Side-chain changes in a minibinder against a bacterial secondary thiamine-phosphate synthase enzyme

The target was a secondary thiamine-phosphate synthase enzyme from bacteria.

Target sequence: MQEFSLSTPAEGFIDITGKVNEALSASGIKNGICLVFVPHTTAGVTINENADPAVVTDMLAAFSLLVPDIAYRHQEGNSPAHIKASLVGSSVSLPVINGTMRLGTWQGIYFCEFDGPRRRRVCVSFVGG

Starting binder sequence: SNLALAIEESREMPELEEAFLRAKFLVDKYSKQGKYDWAMIVAKKRLFAIENSRKGAEGRPPKLYALASKYIKEMEAIIAELKKQ

A model of the two together, with the target as the first chain:
Amino acid sequence: MQEFSLSTPAEGFIDITGKVNEALSASGIKNGICLVFVPHTTAGVTINENADPAVVTDMLAAFSLLVPDIAYRHQEGNSPAHIKASLVGSSVSLPVINGTMRLGTWQGIYFCEFDGPRRRRVCVSFVGG
Amino acid sequence: SNLALAIEESREMPELEEAFLRAKFLVDKYSKQGKYDWAMIVAKKRLFAIENSRKGAEGRPPKLYALASKYIKEMEAIIAELKKQ
């Protein structure tokens, strides 16, 4: 299992595809499964389009509408971040074939920050085939 | 088999071309709006994706490898031009 850290903005999607590729190269795995896990309750990980920056802008705007401002009980005041993290999830998995992640033409791997700025960890595990 | 390779090329090559053409469209769109930082993001992300496609095509369909190599050179030229902005 490999781990890396990143510095995050207050809220945002950070393209970590390159970092996961580096972890894959270091693993020596040619065929198998890549698991990306975010061990945080107010951040997540998702696979989505990383070609047009407007997609991330639209997603963040839509998430702020989907998670309404209500009277939350959590004293830290970051319940919207917990909800958004639950909506995107804490892990993704994808095939590794011929030494590469089998991402579609439009896909990248995003670390999703909802309660930054912070130093965050990402875990990357490989199961060889 | 030659049939499996032909089927794979028949699906992957149009997807690569379509993605390349869309990236060029977005680069042009954002450049006309003066959003050169967004245009650069589009170009660099597409280059990265094509490089991965070419890496995954080693020892597979020779036409896919060649097409990816062509588009890499074209994206590198676009990036070089964007750096002048």
């Amino acid at each position: 299992m490999q781990e890396f850290s990143l510095s995050t903005p207050a809220e945002g999607f950070i393209d970590i595809t390159g970092k996961v590729n580096e972890a894959l190269s270091a693993s020596g795995i040619k065929n198998g499964i890549c698991l990306v896990f975010v061990p945080h309750t107010t951040a997540g990980v998702t696979i989505n389009e990383n070609a047009d920056p407007a997609v991330v802008t639209d997603m963040l705007a839509a998430f702020s509408l989907l998670v309404p401002d209500i009277a939350y009980r959590h004293q830290e005041g970051n319940s919207p971040a917990h909800i958004k993290a639950s909506l995107v999830g804490s892990s993704v998995s994808l095939p590794v074939i011929n030494g590469t992640m089998r991402l579609g033409t439009w896909q990248g791997i995003y670390f999703c920050e909802f309660d930054g700025p912070r130093r965050r960890r990402v875990c990357v595990s490989f199961v060889g085939g | 088999s030659n049939l499996a390779l032909a089927i794979e090329e028949s699906r992957e090559m149009p997807e690569l071309e379509e993605a390349f053409l869309r990236a060029k469209f977005l680069v042009d769109k954002y450049s006309k709006q003066g959003k050169y930082d967004w245009a650069m993001i589009v170009a660099k992300k597409r280059l990265f994706a094509i490089e991965n496609s070419r890496k995954g095509a080693e020892g597979r369909p020779p036409k896919l490898y060649a097409l990816a190599s062509k588009y890499i050179k074209e994206m590198e030229a676009i990036i070089a031009e964007l750096k002048k902005q």

All structures and outcomes described here were predicted by computation, and none was checked in the laboratory.

1. The first variant changed the binder with p.Ala19Gly in helix 1 and p.Asn52Gln in helix 2. The starting design could not be placed reliably on the target, so neither old residue had assignable contacts. The pair was predicted to be helpful and became the baseline, the design on which further changes were built. Gly19 grazed target Thr105 and Trp106, and Gln52 grazed target Asn21 and Thr100. Removing a methyl group may have let helix 1 approach more closely, but neither change was tested alone.

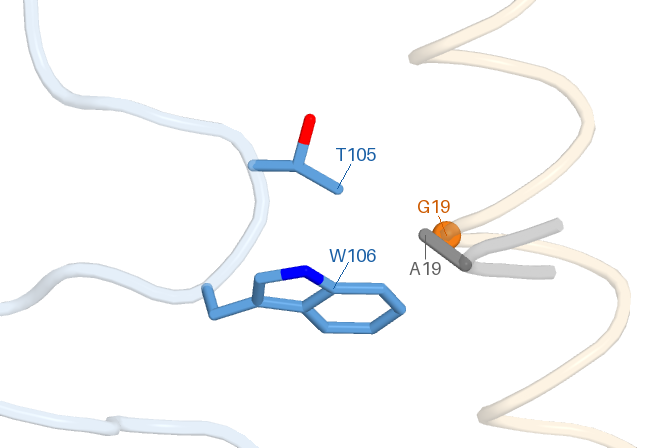
Binder change p.Ala19Gly near target Thr105 and Trp106, with the old side chain gray, the new residue orange and target residues blue. Dashes in these pictures mark polar contacts in a single prediction; some don't hold up in repeat predictions, and the text doesn't count them.

2. The changes p.Glu15His, p.Leu26His and p.Trp38Asn came together. In helix 1, Glu15 had brushed target Thr105 and Leu26 had rested against target Asp52, while Trp38 in helix 2 had covered target Pro53 and Ala54. The combination was predicted to be severely damaging and was dropped. No reliable binding arrangement remained, possibly because two hydrophobic contact residues had become polar.

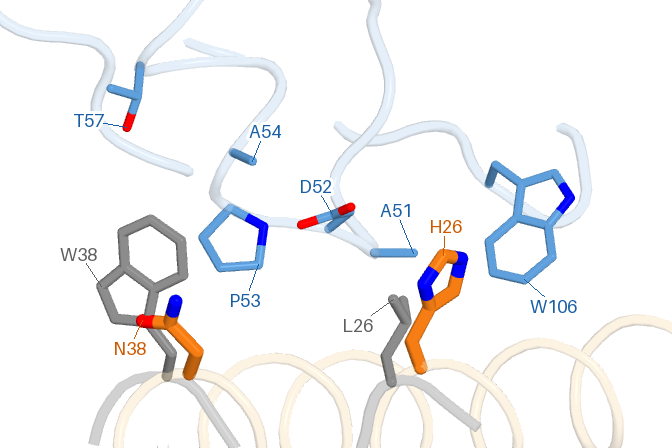
Changes p.Trp38Asn and p.Leu26His near target Asp52, Pro53 and Ala54.

3. This variant combined p.Arg22Tyr, p.Gln33Glu and p.Ser69Glu. Arg22 in helix 1 had formed a salt bridge with target Glu49 and leaned on target Trp106, whereas binder Gln33 (helix 1) and Ser69 (helix 3) had no lasting contacts. The set was predicted to be harmless but no improvement, so the baseline stayed. Tyr22 lay against target Ala51 and Trp106, perhaps making up for the lost charge pair with ring packing.

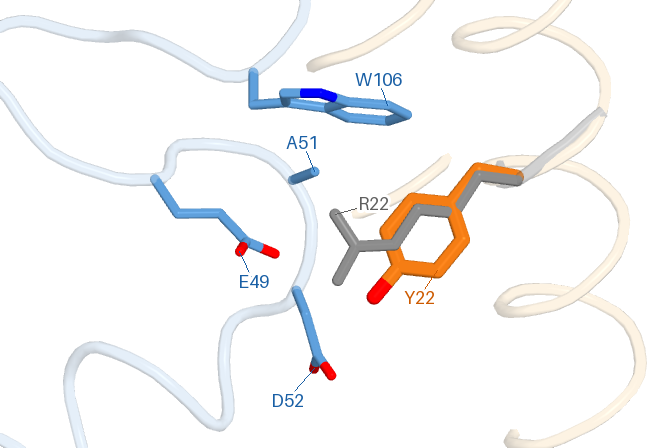
Change p.Arg22Tyr beside target Glu49, Ala51 and Trp106.

4. Helix 2 received p.Trp38His and p.Lys55Thr. Trp38 had sat on target Pro53 and Ala54, and Lys55 had hydrogen-bonded to target Ser25 while touching target Thr100. These changes were expected to hurt greatly and were not kept. The binder could no longer be positioned with confidence. Histidine's smaller, more polar ring may have been a poor substitute for tryptophan's broad face, although the threonine could have contributed.

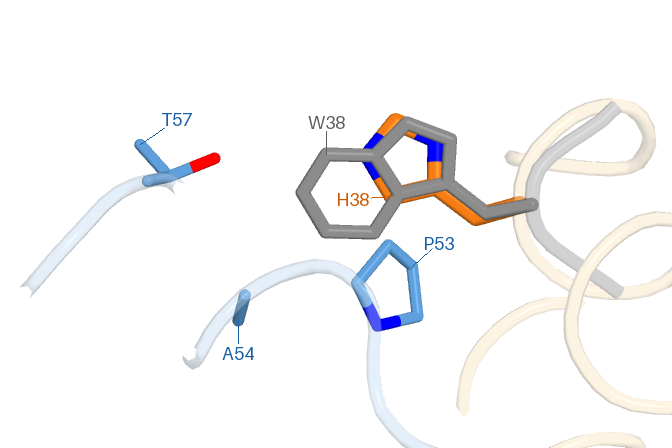
Change p.Trp38His with target Pro53, Ala54 and Thr57.

5. Next came p.Arg46Tyr and p.Lys55Gly, both in helix 2. Arg46 had hydrogen-bonded to the backbone of target Thr105, and Lys55 had reached target Ser25 and Thr100. Predicted to be tolerated without benefit, the pair left the baseline in place. Tyr46 met target Trp106, Gly55 made no stable contact, and the binder shifted. Binder Lys45 and Ala49 gained packing on target Ala51 and Thr105, respectively, while binder Phe48 left target Thr17 and Gly18, and binder Gly56 lost its backbone hydrogen bond to target Asn98. Gains and losses apparently cancelled.

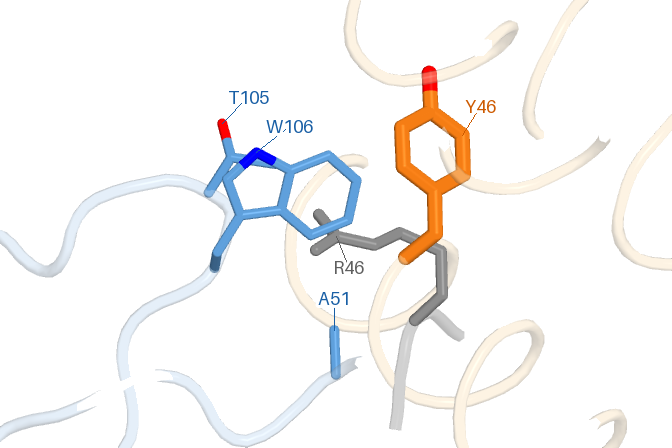
Change p.Arg46Tyr near target Ala51, Thr105 and Trp106.

6. On its own, p.Arg22Val replaced the binder's partner for target Glu49 and Trp106. It was predicted to be neutral and was not adopted. Val22 still touched target Trp106, and binder Arg46 gained a hydrogen bond to target Thr105. The salt bridge seemed dispensable, as charge pairs can be when water competes for them.

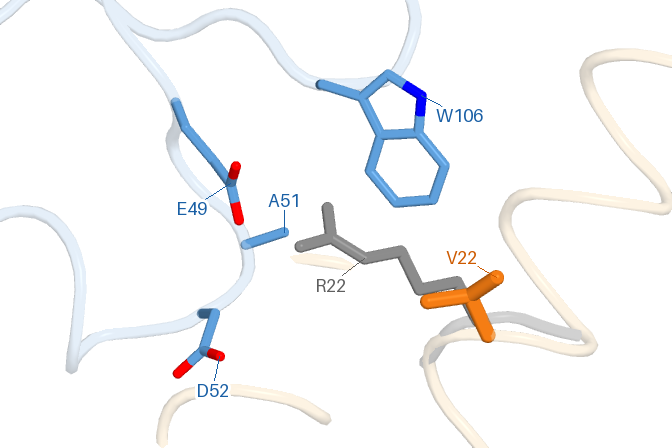
Change p.Arg22Val beside target Glu49 and Trp106.

7. The changes p.Gly19Leu, p.Arg46Ser and p.Arg60Ser were made together. Gly19 had skimmed target Thr105 and Trp106, Arg46 had bonded to the backbone of target Thr105, and Arg60, in a binder loop, had just reached target Asn98. The variant was predicted to be harmful and was set aside. Leu19 pressed on target Thr105, but neither serine held a contact. Binder Phe48 lost target Thr17 and Gly18, and binder Lys55 lost its bond to target Ser25. Added bulk at position 19 or reduced reach at 46 may have unsettled helix 2.

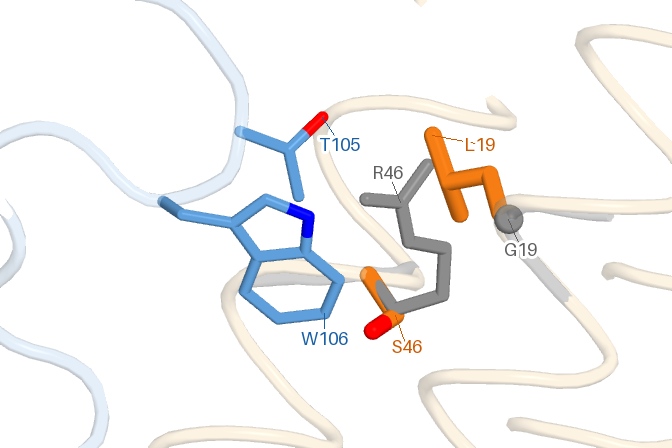
Changes p.Gly19Leu and p.Arg46Ser near target Thr105 and Trp106, with the old binder superimposed on the new pose.

8. This variant carried p.Glu15Arg, p.Glu18Met and p.Lys55Arg. In helix 1, Glu15 and Glu18 had lightly touched target Thr105 and Trp106, respectively, and in helix 2, Lys55 had contacted target Ser25 and Thr100. The trio was predicted to be advantageous and became the baseline. Arg15 hydrogen-bonded to target Thr105, Met18 packed against target Trp106, and Arg55 kept the bond to target Ser25. Binder Lys45 moved from target Asn50 to target Asp15. Firmer helix 1 contacts might explain the gain, but no single change could be credited.

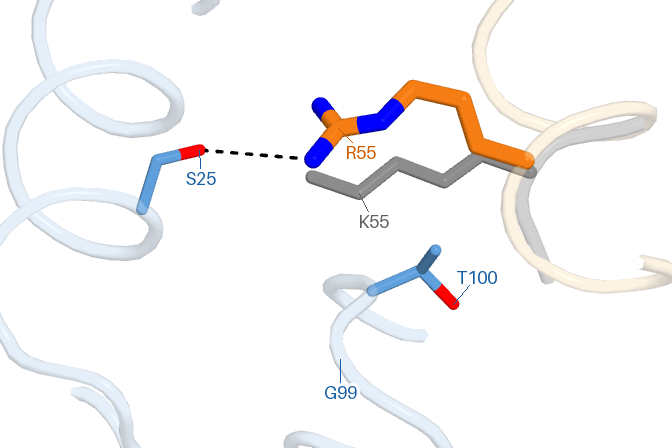
Change p.Lys55Arg with target Ser25, Gly99 and Thr100.

9. With p.Trp38Tyr and p.Arg46Leu, the binder exchanged the residues that had covered target Pro53 and Ala54 and bonded to the backbone of target Thr105. The predicted effect was very harmful, and the baseline stood. Tyr38 touched only target Pro53, and Leu46 scarcely reached target Trp106. As the binder shifted, its Val42 left target Pro53, and its Lys45 traded a salt bridge with target Asp15 for contacts with target Asn50 and Ala51. Weakening two attachment points at once probably displaced the helix.

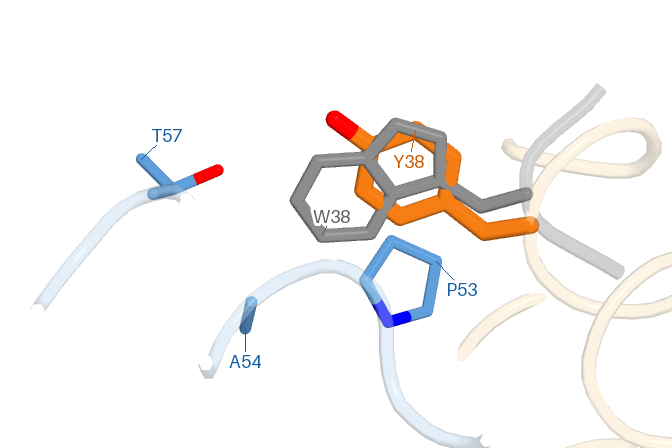
Change p.Trp38Tyr near target Pro53, Ala54 and Thr57.

10. In helix 2, p.Lys45Asn was paired with p.Arg55Lys. Lys45 had packed against target Asp15 in a salt bridge, and Arg55 had hydrogen-bonded to target Ser25. The pair was expected to help and was carried forward. Asn45 hydrogen-bonded to the backbone of target Asn50, Lys55 rested on target Thr100, and binder Arg46 gained packing against target Trp106. A short amide may suit this loop backbone better than a long, flexible lysine, though its contribution was not isolated.

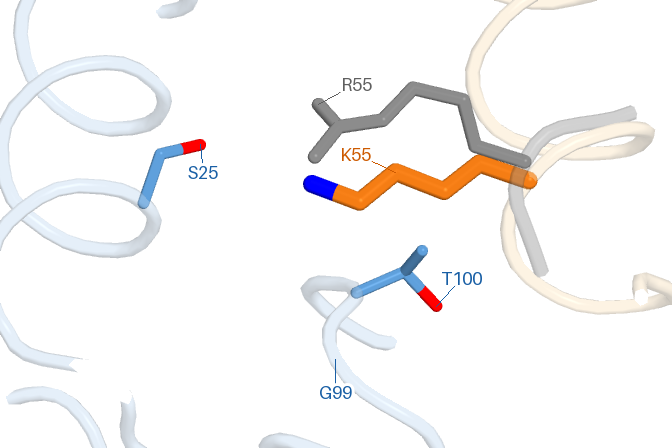
Change p.Arg55Lys with target Ser25, Gly99 and Thr100.

11. The next changes were p.Arg15Ile and p.Val42Lys. In this baseline, Arg15 had only grazed target Thr105, while Val42 in helix 2 had packed against target Pro53. Together they were predicted to be highly damaging and were discarded. No dependable placement emerged. A plausible cause was the cost of putting a charge into the nonpolar contact around the proline.

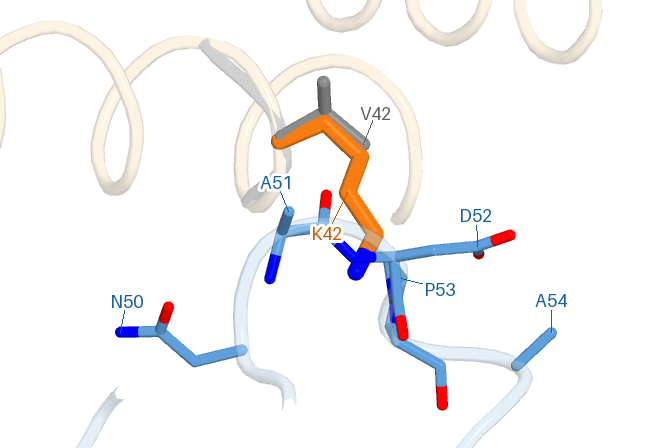
Change p.Val42Lys near target Asp52, Pro53 and Ala54, with the variant superimposed on the baseline's pose.

12. The change p.Arg22Val was repeated on the newer baseline, where Arg22 still engaged target Glu49 and Trp106. Again it was predicted to be harmless, with no gain to carry forward. Val22 retained contact with target Trp106, although binder Arg46 lost its own packing there. The repeat reinforced the inference that this salt bridge contributed little.

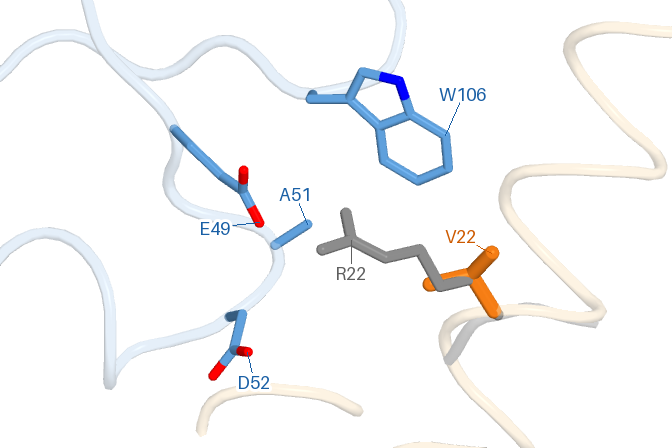
Change p.Arg22Val with target Glu49, Ala51, Asp52 and Trp106.

13. This variant joined p.Leu26Phe, p.Asn45Asp and p.Arg46Phe. Leu26 had touched target Asp52, Asn45 the backbone of target Asn50, and Arg46 target Thr105 and Trp106. The set was expected to hurt badly and was not retained. The modelled complex became unreliable. Aspartate cannot donate a side-chain hydrogen bond as asparagine does, and it might have been repelled by target Asp15, but either new ring could also have been responsible.

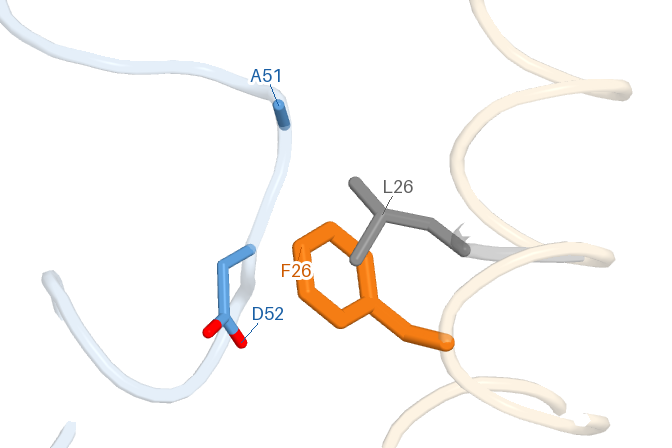
Change p.Leu26Phe beside target Ala51 and Asp52.

14. The single change p.Met18Glu restored the starting residue where methionine had lain against target Trp106. It was predicted to be helpful and gave the next baseline. Glu18 packed against the same tryptophan, so the contacts did not explain the gain. The result suggested that methionine had been a passenger in variant 8, showing why grouped changes are worth revisiting singly.

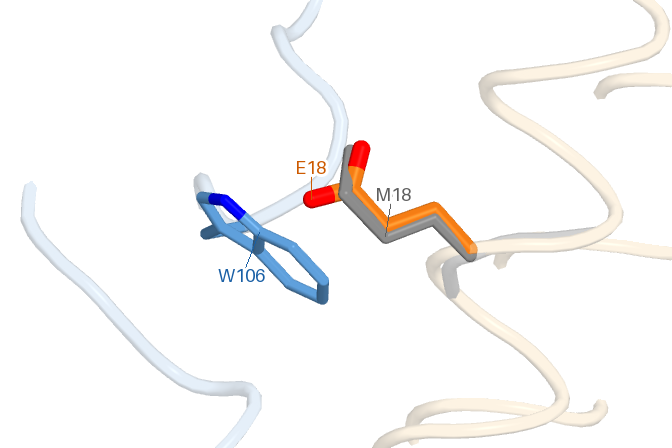
Change p.Met18Glu beside target Trp106.

15. Helix 1 received p.Glu18Leu and p.Leu26Arg, at positions that had packed against target Trp106 and Asp52, respectively. The pair was predicted to be severely harmful, leaving the baseline unchanged. The binder had no trustworthy placement, even though arginine could in principle pair with aspartate. Leucine's fit at position 26 may have mattered more than charge, although the change at 18 confounded this reading.

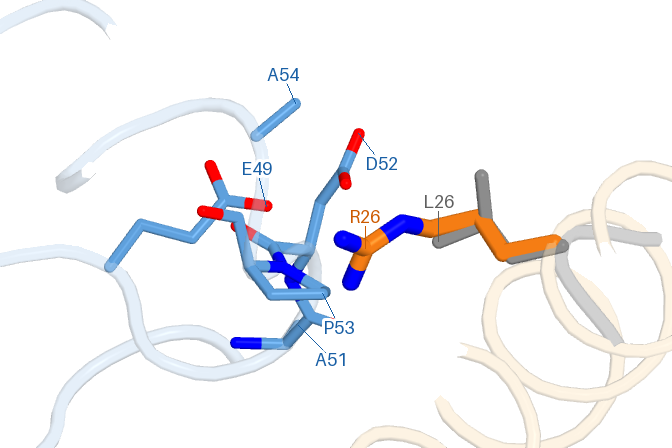
Change p.Leu26Arg near target Glu49, Asp52 and Pro53, with the variant overlaid on the baseline's pose.

16. Here p.Arg22Gly accompanied p.Phe48Leu. Arg22 had contacted target Glu49 and Trp106, and Phe48 in helix 2 had spread over Thr17, Gly18 and Asn21 of a target helix. These changes were expected to hurt and were left behind. Gly22 hardly touched target Trp106, and Leu48 had no persistent contact. Binder Gln52 gained packing on target Asn21, while binder Trp38 lost target Thr57. Leucine probably could not cover the surface around the target's glycine as a flat ring did, and the binder's new glycine may have loosened helix 1.

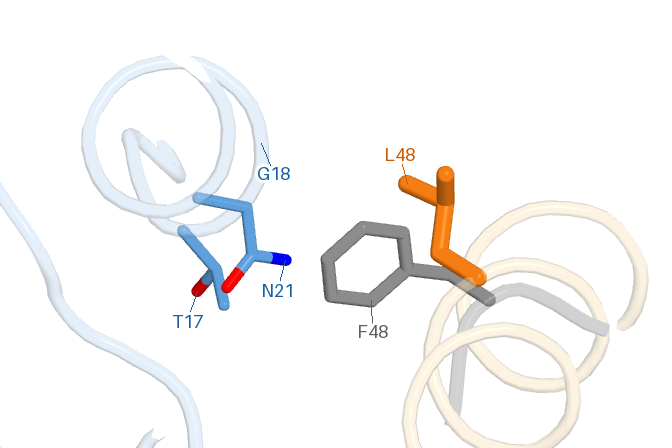
Change p.Phe48Leu with target Thr17, Gly18 and Asn21.

17. The changes p.Val42Trp and p.Gln52Leu both fell in helix 2. Val42 had nestled against target Pro53, and Gln52 had brushed target Asn21 and Thr100. Predicted to be very damaging, the variant was rejected. It lacked a credible binding position, perhaps because tryptophan overfilled the valine's space, though losing the glutamine may also have mattered.

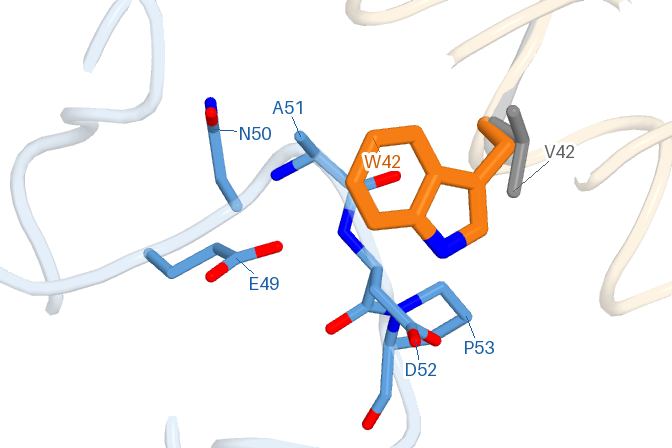
Change p.Val42Trp near target Asn50, Ala51 and Pro53, with the variant overlaid on the baseline's pose.

18. Alone, p.Asn45Ile replaced the amide that had hydrogen-bonded to the backbone of target Asn50. It was predicted to be extremely harmful, and the baseline was kept. No convincing complex was obtained. A branched, nonpolar side chain probably left the backbone without a polar partner, a role that both asparagine and lysine could play in this region.

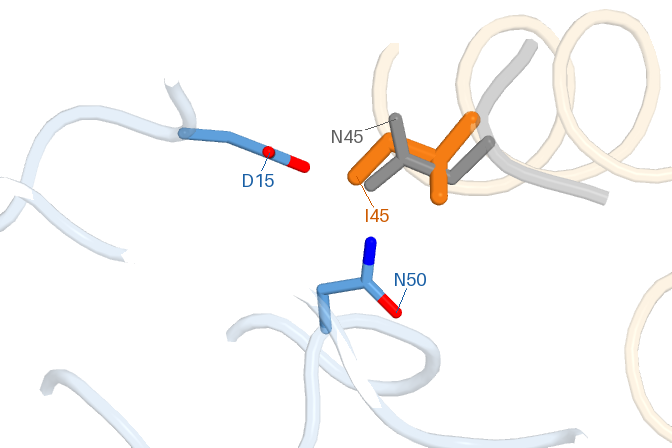
Change p.Asn45Ile near target Asp15 and Asn50.

The best design was variant 14, predicted to be far better than the start and to form a well-defined interface. Its net changes were p.Glu15Arg, p.Ala19Gly, p.Lys45Asn and p.Asn52Gln.

Final binder sequence: SNLALAIEESREMPRLEEGFLRAKFLVDKYSKQGKYDWAMIVAKNRLFAIEQSRKGAEGRPPKLYALASKYIKEMEAIIAELKKQ

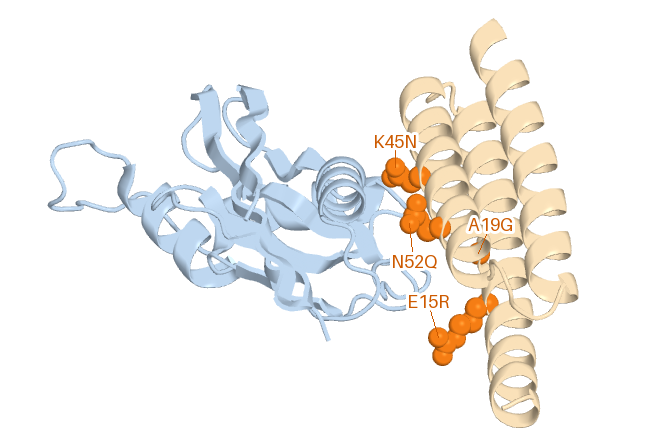
The whole final complex, with the target pale blue, the binder pale orange and side chains that differ from the start as orange spheres.

For this target, the predictions favored a nonpolar cluster of binder Trp38, Ile41 and Val42 around target Pro53, with a broad ring at 38 and a compact side chain at 42. Further along helix 2, they favored a neutral hydrogen-bonding residue, Asn45, at the backbone of target Asn50, and aromatic Phe48 over target Thr17, Gly18 and Asn21. Binder Arg46 bonded to the backbone of target Thr105, and binder Lys55 and Gly56 met target Thr100 and Asn98, although tyrosine at 46 with glycine at 55 was tolerated. In helix 1, binder Leu26 and the never-varied Tyr30 engaged target Asp52, while binder Glu18 and Arg22 lay against target Trp106, near the small binder Gly19. Position 18 preferred glutamate to methionine, and 22 needed no charge.

The clearest thing to avoid was isoleucine at binder position 45. On evidence from combined changes only, the predictions also disfavored smaller residues at 38 or 48, charge or bulk at 42, and replacing the leucine at 26.